# Editing a nanobody against a YciI family protein

The target is a YciI family protein from *Niveibacterium*: MFLILLDYVAPAAEIDRHVEAHRRHLAEQYAAGRLLLSGPQVPREGGVIIACVRAREEVEAVMLRDPFVVADVVRYRVIEFVARASHPALGSFIEAPTV

The starting binder is a nanobody (VHH): AVQLQASGGGFVQPGGSLRLSCAASGFTSSNGFMGWFRQAPGKEREFVSAIYLLGGTTYYADSVKGRFTISRDNSKNTVYLQMNSLRAEDTATYYCAALEPSLNSNKPTKQYWGQGTQVTVSS

The predicted pose of the binder on its target:
Amino acid sequence: MFLILLDYVAPAAEIDRHVEAHRRHLAEQYAAGRLLLSGPQVPREGGVIIACVRAREEVEAVMLRDPFVVADVVRYRVIEFVARASHPALGSFIEAPTV
Amino acid sequence: AVQLQASGGGFVQPGGSLRLSCAASGFTSSNGFMGWFRQAPGKEREFVSAIYLLGGTTYYADSVKGRFTISRDNSKNTVYLQMNSLRAEDTATYYCAALEPSLNSNKPTKQYWGQGTQVTVSS
Repeated sequence: MFLILLDYVAPAAEIDRHVEAHRRHLAEQYAAGRLLLSGPQVPREGGVIIACVRAREEVEAVMLRDPFVVADVVRYRVIEFVARASHPALGSFIEAPTV
Repeated sequence: AVQLQASGGGFVQPGGSLRLSCAASGFTSSNGFMGWFRQAPGKEREFVSAIYLLGGTTYYADSVKGRFTISRDNSKNTVYLQMNSLRAEDTATYYCAALEPSLNSNKPTKQYWGQGTQVTVSS
């Protein structure tokens, strides 16, 4: 499992110009089964994405297509973690890794 | 400092071909990506293609699949975009980019952008 932390590095007005394209990108990645959960931070200084892909390079490949990354208006960090526990409704996503 | 130099743009007729090159200097990430983005006048910059430098896996926008091929040289310092069956809608400034993943979770993934090279597809 991967946690992706986005930090805005541009004014809110510039971020807002890309929000619609960013949401369309996320919808495509959800449809492909690569994302579990995402949303803006509170306060709105960036975003959070949880990816259920198998490898770090798959996360980076997803982020290359993100309109926020393409427009160079965010920086992001990638944290790999082991899903030791989850809500029962998410069990199928937690069982994808064999370890 | 990381510098990306894109070249190979030009004027071409519809159905024609071009090969873009991107030479990297100062980019040493073996687990990074290099790729191509484009921007037509009045449009947002969009993803075209990328290659994972360690594993060689390639990625394409749906609009270019089957027509464009990304590749790299053995040094991993230069990537190429072979553009075949070019269409008027491929007219844009093409930018080379590189992505350097952080070695630890406390540092952001770094993004580097080159200057663009113009591709014009017109009869």

Residues are numbered sequentially along each chain, without an antibody numbering scheme. All structures and binding outcomes here are computational predictions, not measurements.

## The site

The site centres on a helical stretch of the target. One end is charged, with R56, E57 and E60. Further along, A61, L64, V69 and V70 offer nonpolar surface, bordered by R65 and the loop residue D72. A strand running from R75 to I79 lies alongside.

In the starting binder, F33 of CDR1 lies across target E57, E60, A61 and L64. From CDR2, Y52 meets target E57 and Y59 meets A61. CDR3 rests L99 and P101 on the helix and reaches the strand, where its T109 pairs backbone to backbone with target Y76. The framework takes part too: F37, R45 and W113 gather around target V70, and F47 leans on target R65.

Each mutant is built from and compared with the template, meaning the best design so far. The starting binder is the first template.

## Y59S

Y59S is evaluated for its effect on binding, and the prediction is strongly unfavorable. In the template, the binder's Y59 covers the small side chain of target A61. Serine keeps a hydroxyl but gives up the ring, and the mutant cannot be placed on the target with confidence. Lost packing is a plausible cause, though there are no reliable new contacts to inspect. The template keeps Y59.

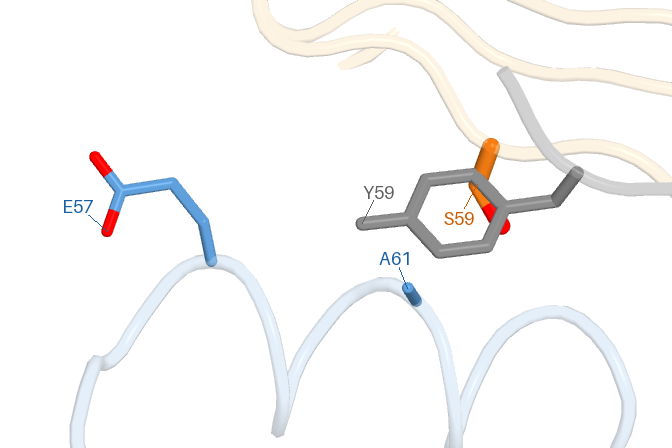
Y59S is shown near target E57 and A61, with the old side chain in gray, the new one in orange and target residues in blue. Each close-up shows one of several predicted models, with close polar atoms joined by dashes; the text counts only contacts that most of the models share.

## Q111W

With Q111W, the binder is predicted to be about on par with the template. This CDR3 glutamine hydrogen-bonds to target D72, whereas tryptophan lies against target L64 and V69. Binder E44 also gains contact with target H18, but L99, P101 and S102 lose their respective contacts with target L64, E60 and R56. The gains and losses may roughly cancel, and the edit is not kept.

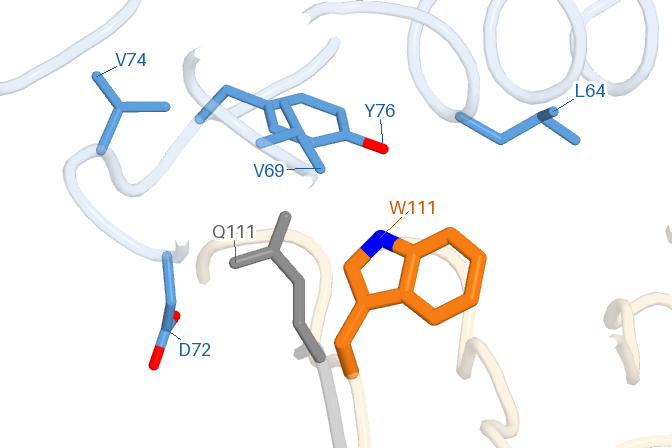
Q111W is shown with target L64, V69, D72, V74 and Y76.

## P101K

P101K is predicted to weaken binding greatly. The CDR3 proline sits against target E60, so a lysine might seem a natural partner for that acid, yet no dependable bound arrangement emerges. Proline restricts the backbone, and its role in shaping the loop may matter more than a possible charge pair. The proline stays.

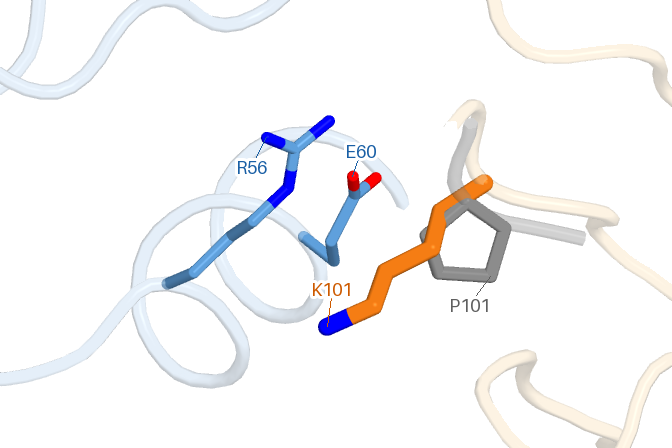
P101K is shown beside target R56 and E60.

## F33P

For F33P, the computed call on binding is strongly unfavorable. The binder's phenylalanine spans target E57, E60, A61 and L64, while the proline mutant has no well-defined position on the target. Proline cannot cover the same surface and may also distort CDR1. The template is unchanged.

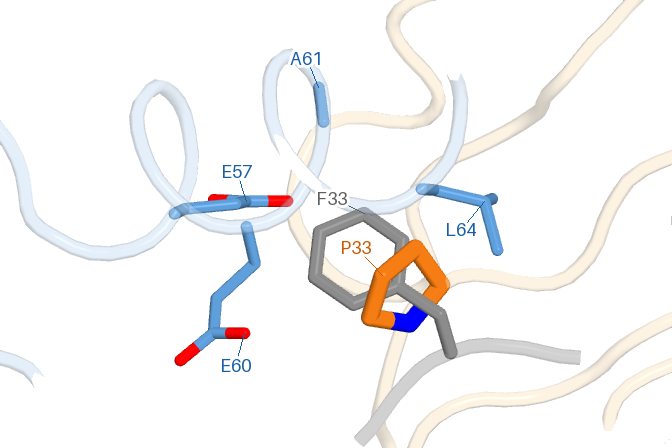
F33P is shown with target E57, E60, A61 and L64.

## Y52S/G55S

Y52S/G55S gives what is expected to be a better binder than the template. Before, binder Y52 rests against target E57 and G55 makes no lasting contact. Now both CDR2 serines hydrogen-bond to E57, with S52 still nestled against it, and binder A50 reaches target L64.

Short hydroxyl side chains appear to suit this carboxylate, although the credit cannot be divided between edits made together. This mutant becomes the template.

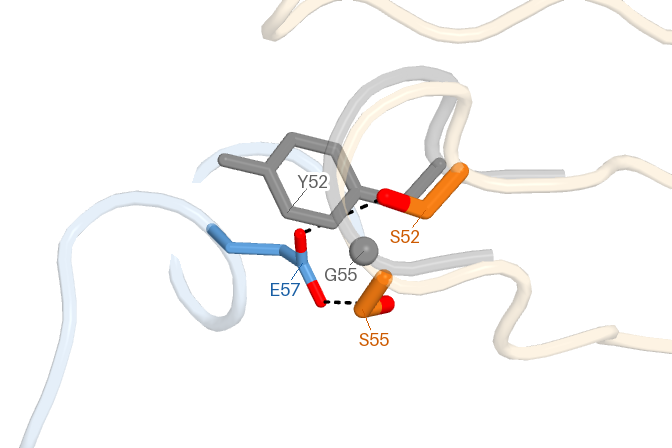
Y52S/G55S is shown around target E57.

## L54R

L54R weakens predicted binding. The CDR2 leucine only grazes target E57, and arginine forms a salt bridge with it. Elsewhere, binder S102 gains contacts with target R77 and V78, while A50 leaves target L64 and T109 loses its hydrogen bond to target E60. An exposed salt bridge often yields little, since both charges must shed water, and here it may not repay the rearrangement. The edit is dropped.

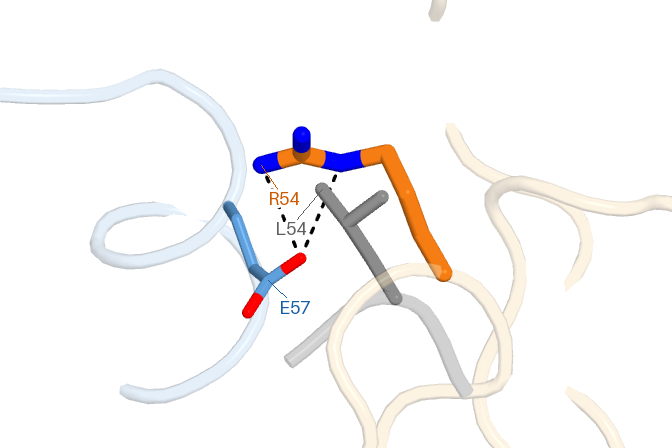
L54R is shown next to target E57.

## T57I

When T57I is assessed for binding, the prediction is neutral. Threonine and isoleucine at this CDR2 position both just brush target E57, so the interface probably depends little on either. The template retains T57.

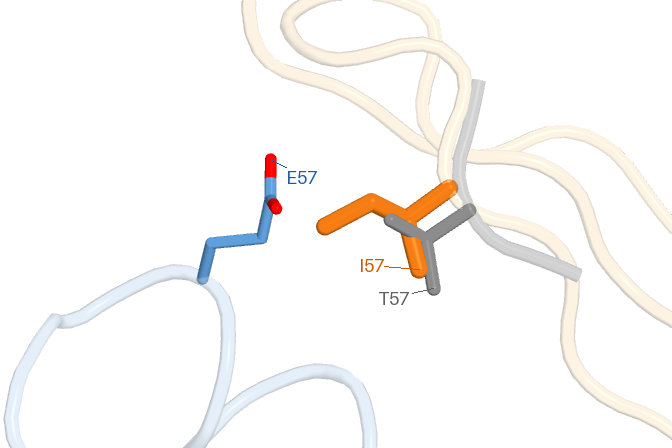
The binder edit T57I is shown with target E57.

## S52D/S55R

S52D/S55R is expected to make a far poorer binder than the template. The serine hydrogen bonds to target E57 give way to a salt bridge from binder R55, while D52 hardly reaches E57. Binder F33 also loses target A61, and A50 loses L64. Placing aspartate beside glutamate may be repulsive, and arginine may be too bulky here, but their effects cannot be separated. Both serines stay.

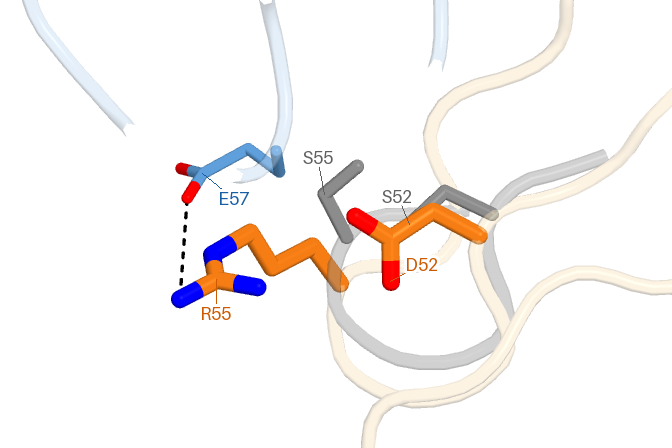
S52D/S55R is shown around target E57.

## S52T/Q111L

S52T/Q111L is predicted to weaken binding. Binder T52 still touches target E57 but makes no hydrogen bond. L111 gives up the bond to target D72 and only skims L64 and V69. Binder E44 gains a hydrogen bond to target H18, but R45 loses its bond to the target V70 backbone and A50 parts from L64. Polar contacts seem to be traded for too little packing, and neither edit is kept.

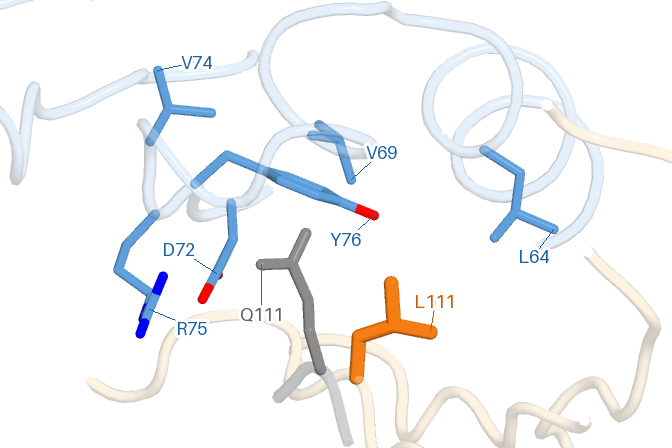
Q111L is shown among target residues including L64, V69 and D72.

## S52G/Y59S

The predicted effect of S52G/Y59S on binding is strongly unfavorable. The binder loses both a hydroxyl that bonds to target E57 and the ring that covers A61, and its placement becomes uncertain. Y59S alone does similar damage in the starting binder, so this mutant says little about glycine at position 52. The template stands.

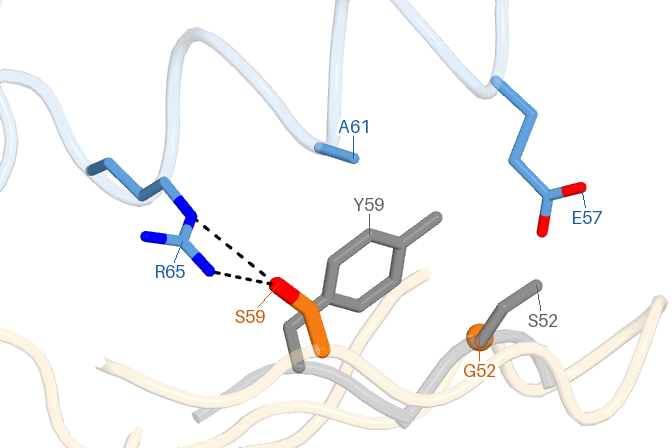
S52G/Y59S is shown with target E57, A61 and R65.

## F33W/L54I

With F33W/L54I, the binder is modelled as poorer than the template. Tryptophan covers the same target residues as phenylalanine, I54 loses the leucine's faint touch on target E57, and binder T109 no longer bonds to target E60. The larger ring may shift the fit, but the contacts do not reveal which edit is responsible. Neither is carried forward.

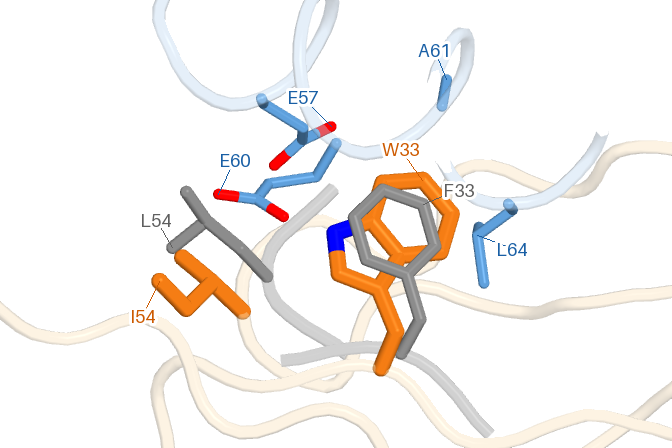
F33W/L54I is shown with target E57, E60, A61 and L64.

## P108W

P108W weakens computed binding. The CDR3 proline touches target R77, whereas tryptophan spreads over D7, R75, Y76 and R77, and binder T109 gains a hydrogen bond to the target Y76 backbone. On the helix, however, binder F33 loses target A61, and both A50 and L99 lose L64. Extra contact with the strand appears to come at the helix's expense, and P108 stays.

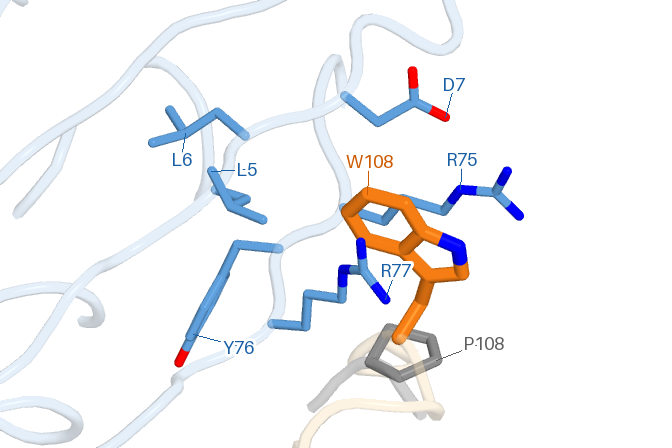
P108W is shown among target residues including D7, R75, Y76 and R77.

## A50Y/P108Q

A50Y/P108Q is evaluated for binding, and the computed call is strongly unfavorable. In CDR2, tyrosine touches target L64, as alanine does. Q108 extends the proline's contact with target R77 to R75 and Y76, and hydrogen-bonds to D7. Meanwhile binder F33 loses target A61, and R45 and Q111 lose their hydrogen bonds to target V70 and D72.

A large ring where a methyl group already reaches the target could wedge the interface open, though Q108 may contribute as well. Both edits are discarded.

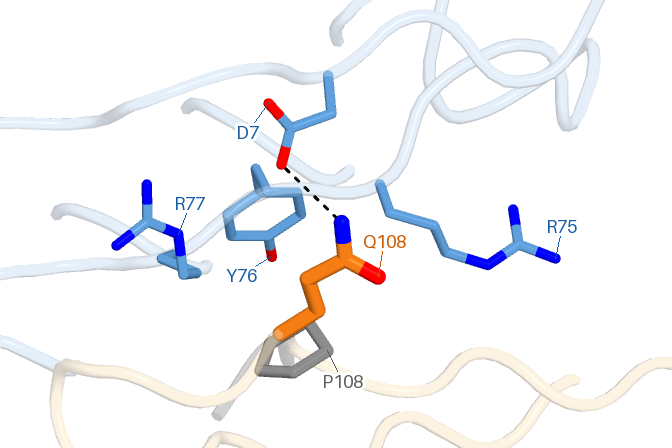
P108Q is shown with target D7, R75, Y76 and R77.

## F33L

F33L yields what is predicted to be a poorer binder than the template. Leucine holds on to target E60 and L64 but no longer reaches E57 or A61. Around target L64, binder F37 comes into contact as F47 and A50 drop away, and T109 now lies against target E60. Hydrophobicity alone seems insufficient at position 33, where the flat phenyl ring covers more of the helix. The template keeps F33.

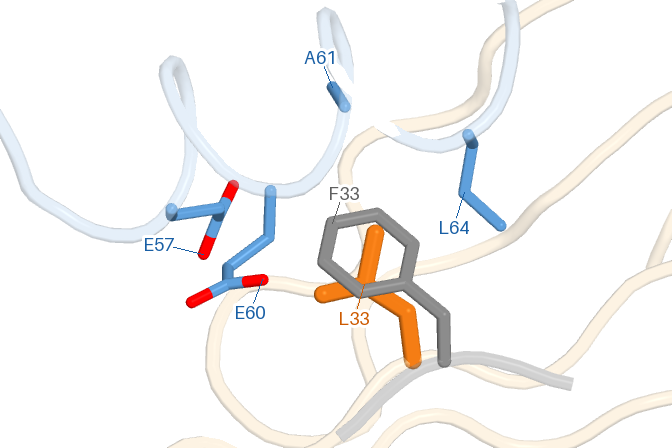
F33L is shown against target E57, E60, A61 and L64.

## Q111M

Q111M improves predicted binding. The binder exchanges its hydrogen bond to target D72 for packing against L64 and V69. It comes out ahead even though A50 loses target L64 and T109 loses its bond to target E60.

Methionine is nonpolar, unbranched and flexible, which may let it settle onto this patch easily. Tryptophan reaches the same residues in the starting binder but costs contacts at L99, P101 and S102, while leucine, tried only alongside S52T, scarcely reaches the patch. This mutant becomes the template.

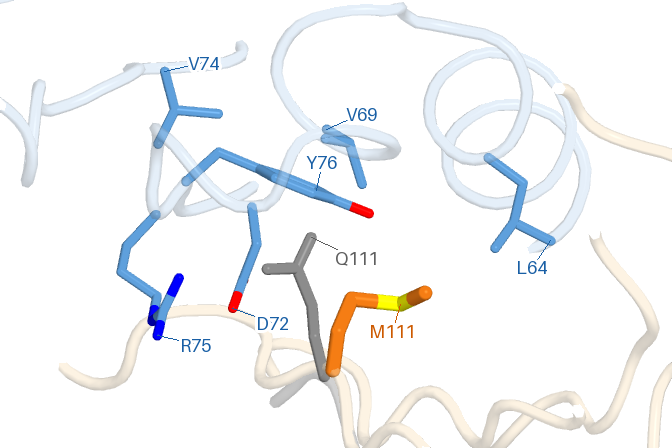
Q111M is shown among target residues including L64, V69 and D72.

## Y59F

For Y59F, the binding prediction is unfavorable. The ring still rests on target A61, but binder M111 loses contact with target V69. The missing hydroxyl has no evident bonding partner on the target, so the contacts do not readily explain the result. Tyrosine is retained.

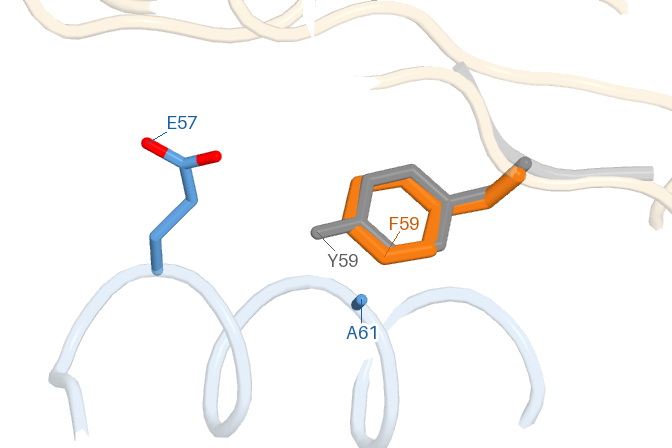
Y59F is shown near target E57 and A61.

## L99V

With L99V, the binder is expected to be poorer than the template. The CDR3 leucine lies against target E60 and L64, whereas valine loses E60 and only grazes L64. Being one carbon smaller, it probably leaves a gap over the helix. L99 stays.

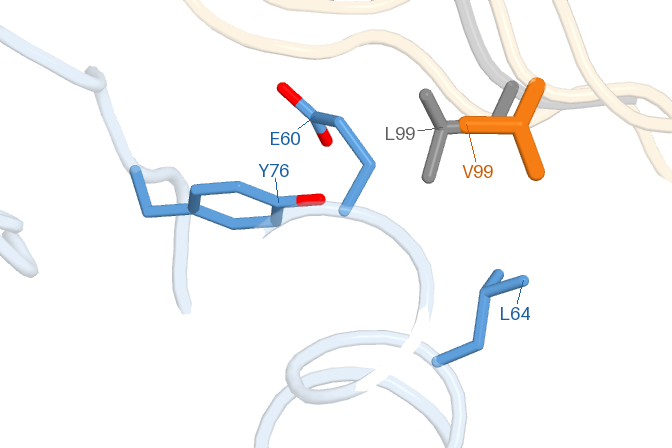
L99V is shown with target E60, L64 and Y76.

## S52Q/N106D

S52Q/N106D is predicted to weaken binding. Binder Q52 touches target E57 without making the serine's hydrogen bond, and position 106 in CDR3 has no persistent target contact before or after. The lost bond is the visible suspect, but the added negative charge could act indirectly. Neither edit is kept.

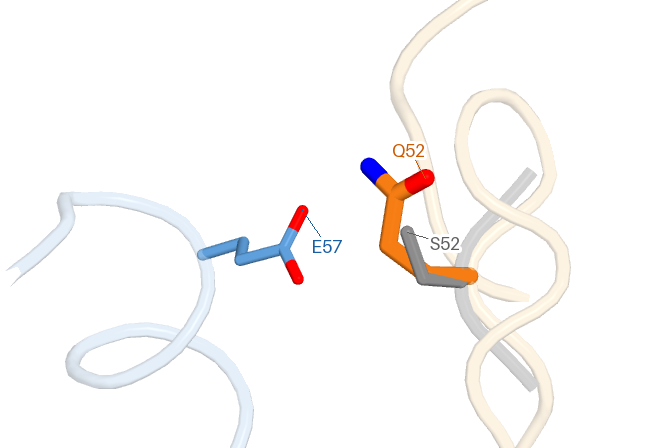
S52Q is shown beside target E57.

## L103Y

L103Y is assessed for its effect on binding, and the prediction is favorable. The CDR3 leucine has no stable contact with the target, whereas tyrosine lies against target R56, which also bonds to the backbone of binder S102. Aromatic rings often pair well with arginine's flat, charged end, and such an interaction may outweigh the contact lost between binder M111 and target V69. The edit is carried forward.

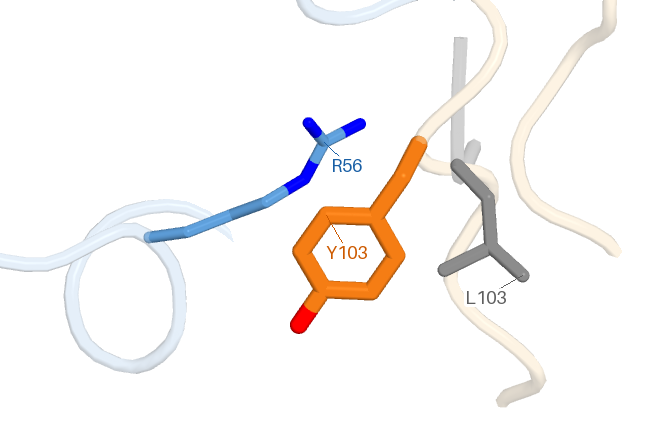
L103Y is shown next to target R56.

## The resulting design

The best design carries Y52S/G55S/L103Y/Q111M. It is predicted to bind far better than the starting binder, and its interface is modelled with confidence.

Its sequence is: AVQLQASGGGFVQPGGSLRLSCAASGFTSSNGFMGWFRQAPGKEREFVSAISLLSGTTYYADSVKGRFTISRDNSKNTVYLQMNSLRAEDTATYYCAALEPSYNSNKPTKMYWGQGTQVTVSS

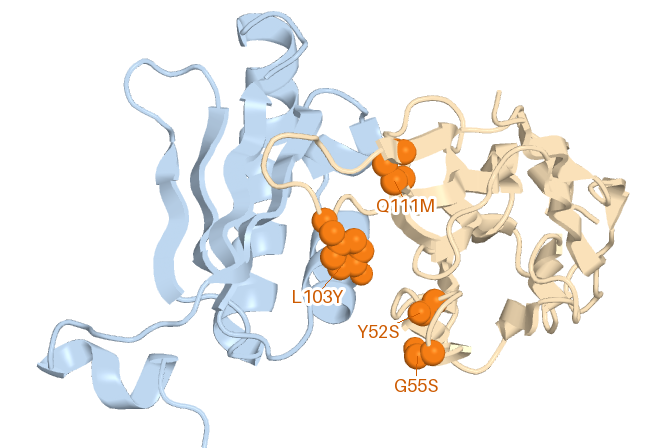
The whole final complex is shown with the target in pale blue, the binder in pale orange and the side chains that differ from the start as orange spheres.

## What this target wants from a binder

The predictions favor close packing over the target helix from E57 to L64, supplied by binder F33, Y59, L99 and P101. They prefer a phenyl ring at 33, a complete tyrosine at 59, leucine's reach at 99 and proline at 101. Every mutant that alters one of these fares worse, even when the edit is conservative. The framework contacts around target V70 and the backbone pairing of binder T109 with target Y76 are also present in the best design, though no edit tests them directly.

Around that core, the predictions favor serines at binder positions 52 and 55, taken as a pair, to hydrogen-bond with target E57. They also favor flexible, nonpolar methionine at 111 against target L64 and aromatic tyrosine at 103 against target R56.

They give no support to arginine at binder position 54, the D52/R55 pair, tryptophan at 108 or the Y50/Q108 pair. Each of those mutants makes an attractive new contact but loses packing on the helix and is predicted to bind less well. A new salt bridge or a larger side chain is therefore best judged by what happens across the whole interface.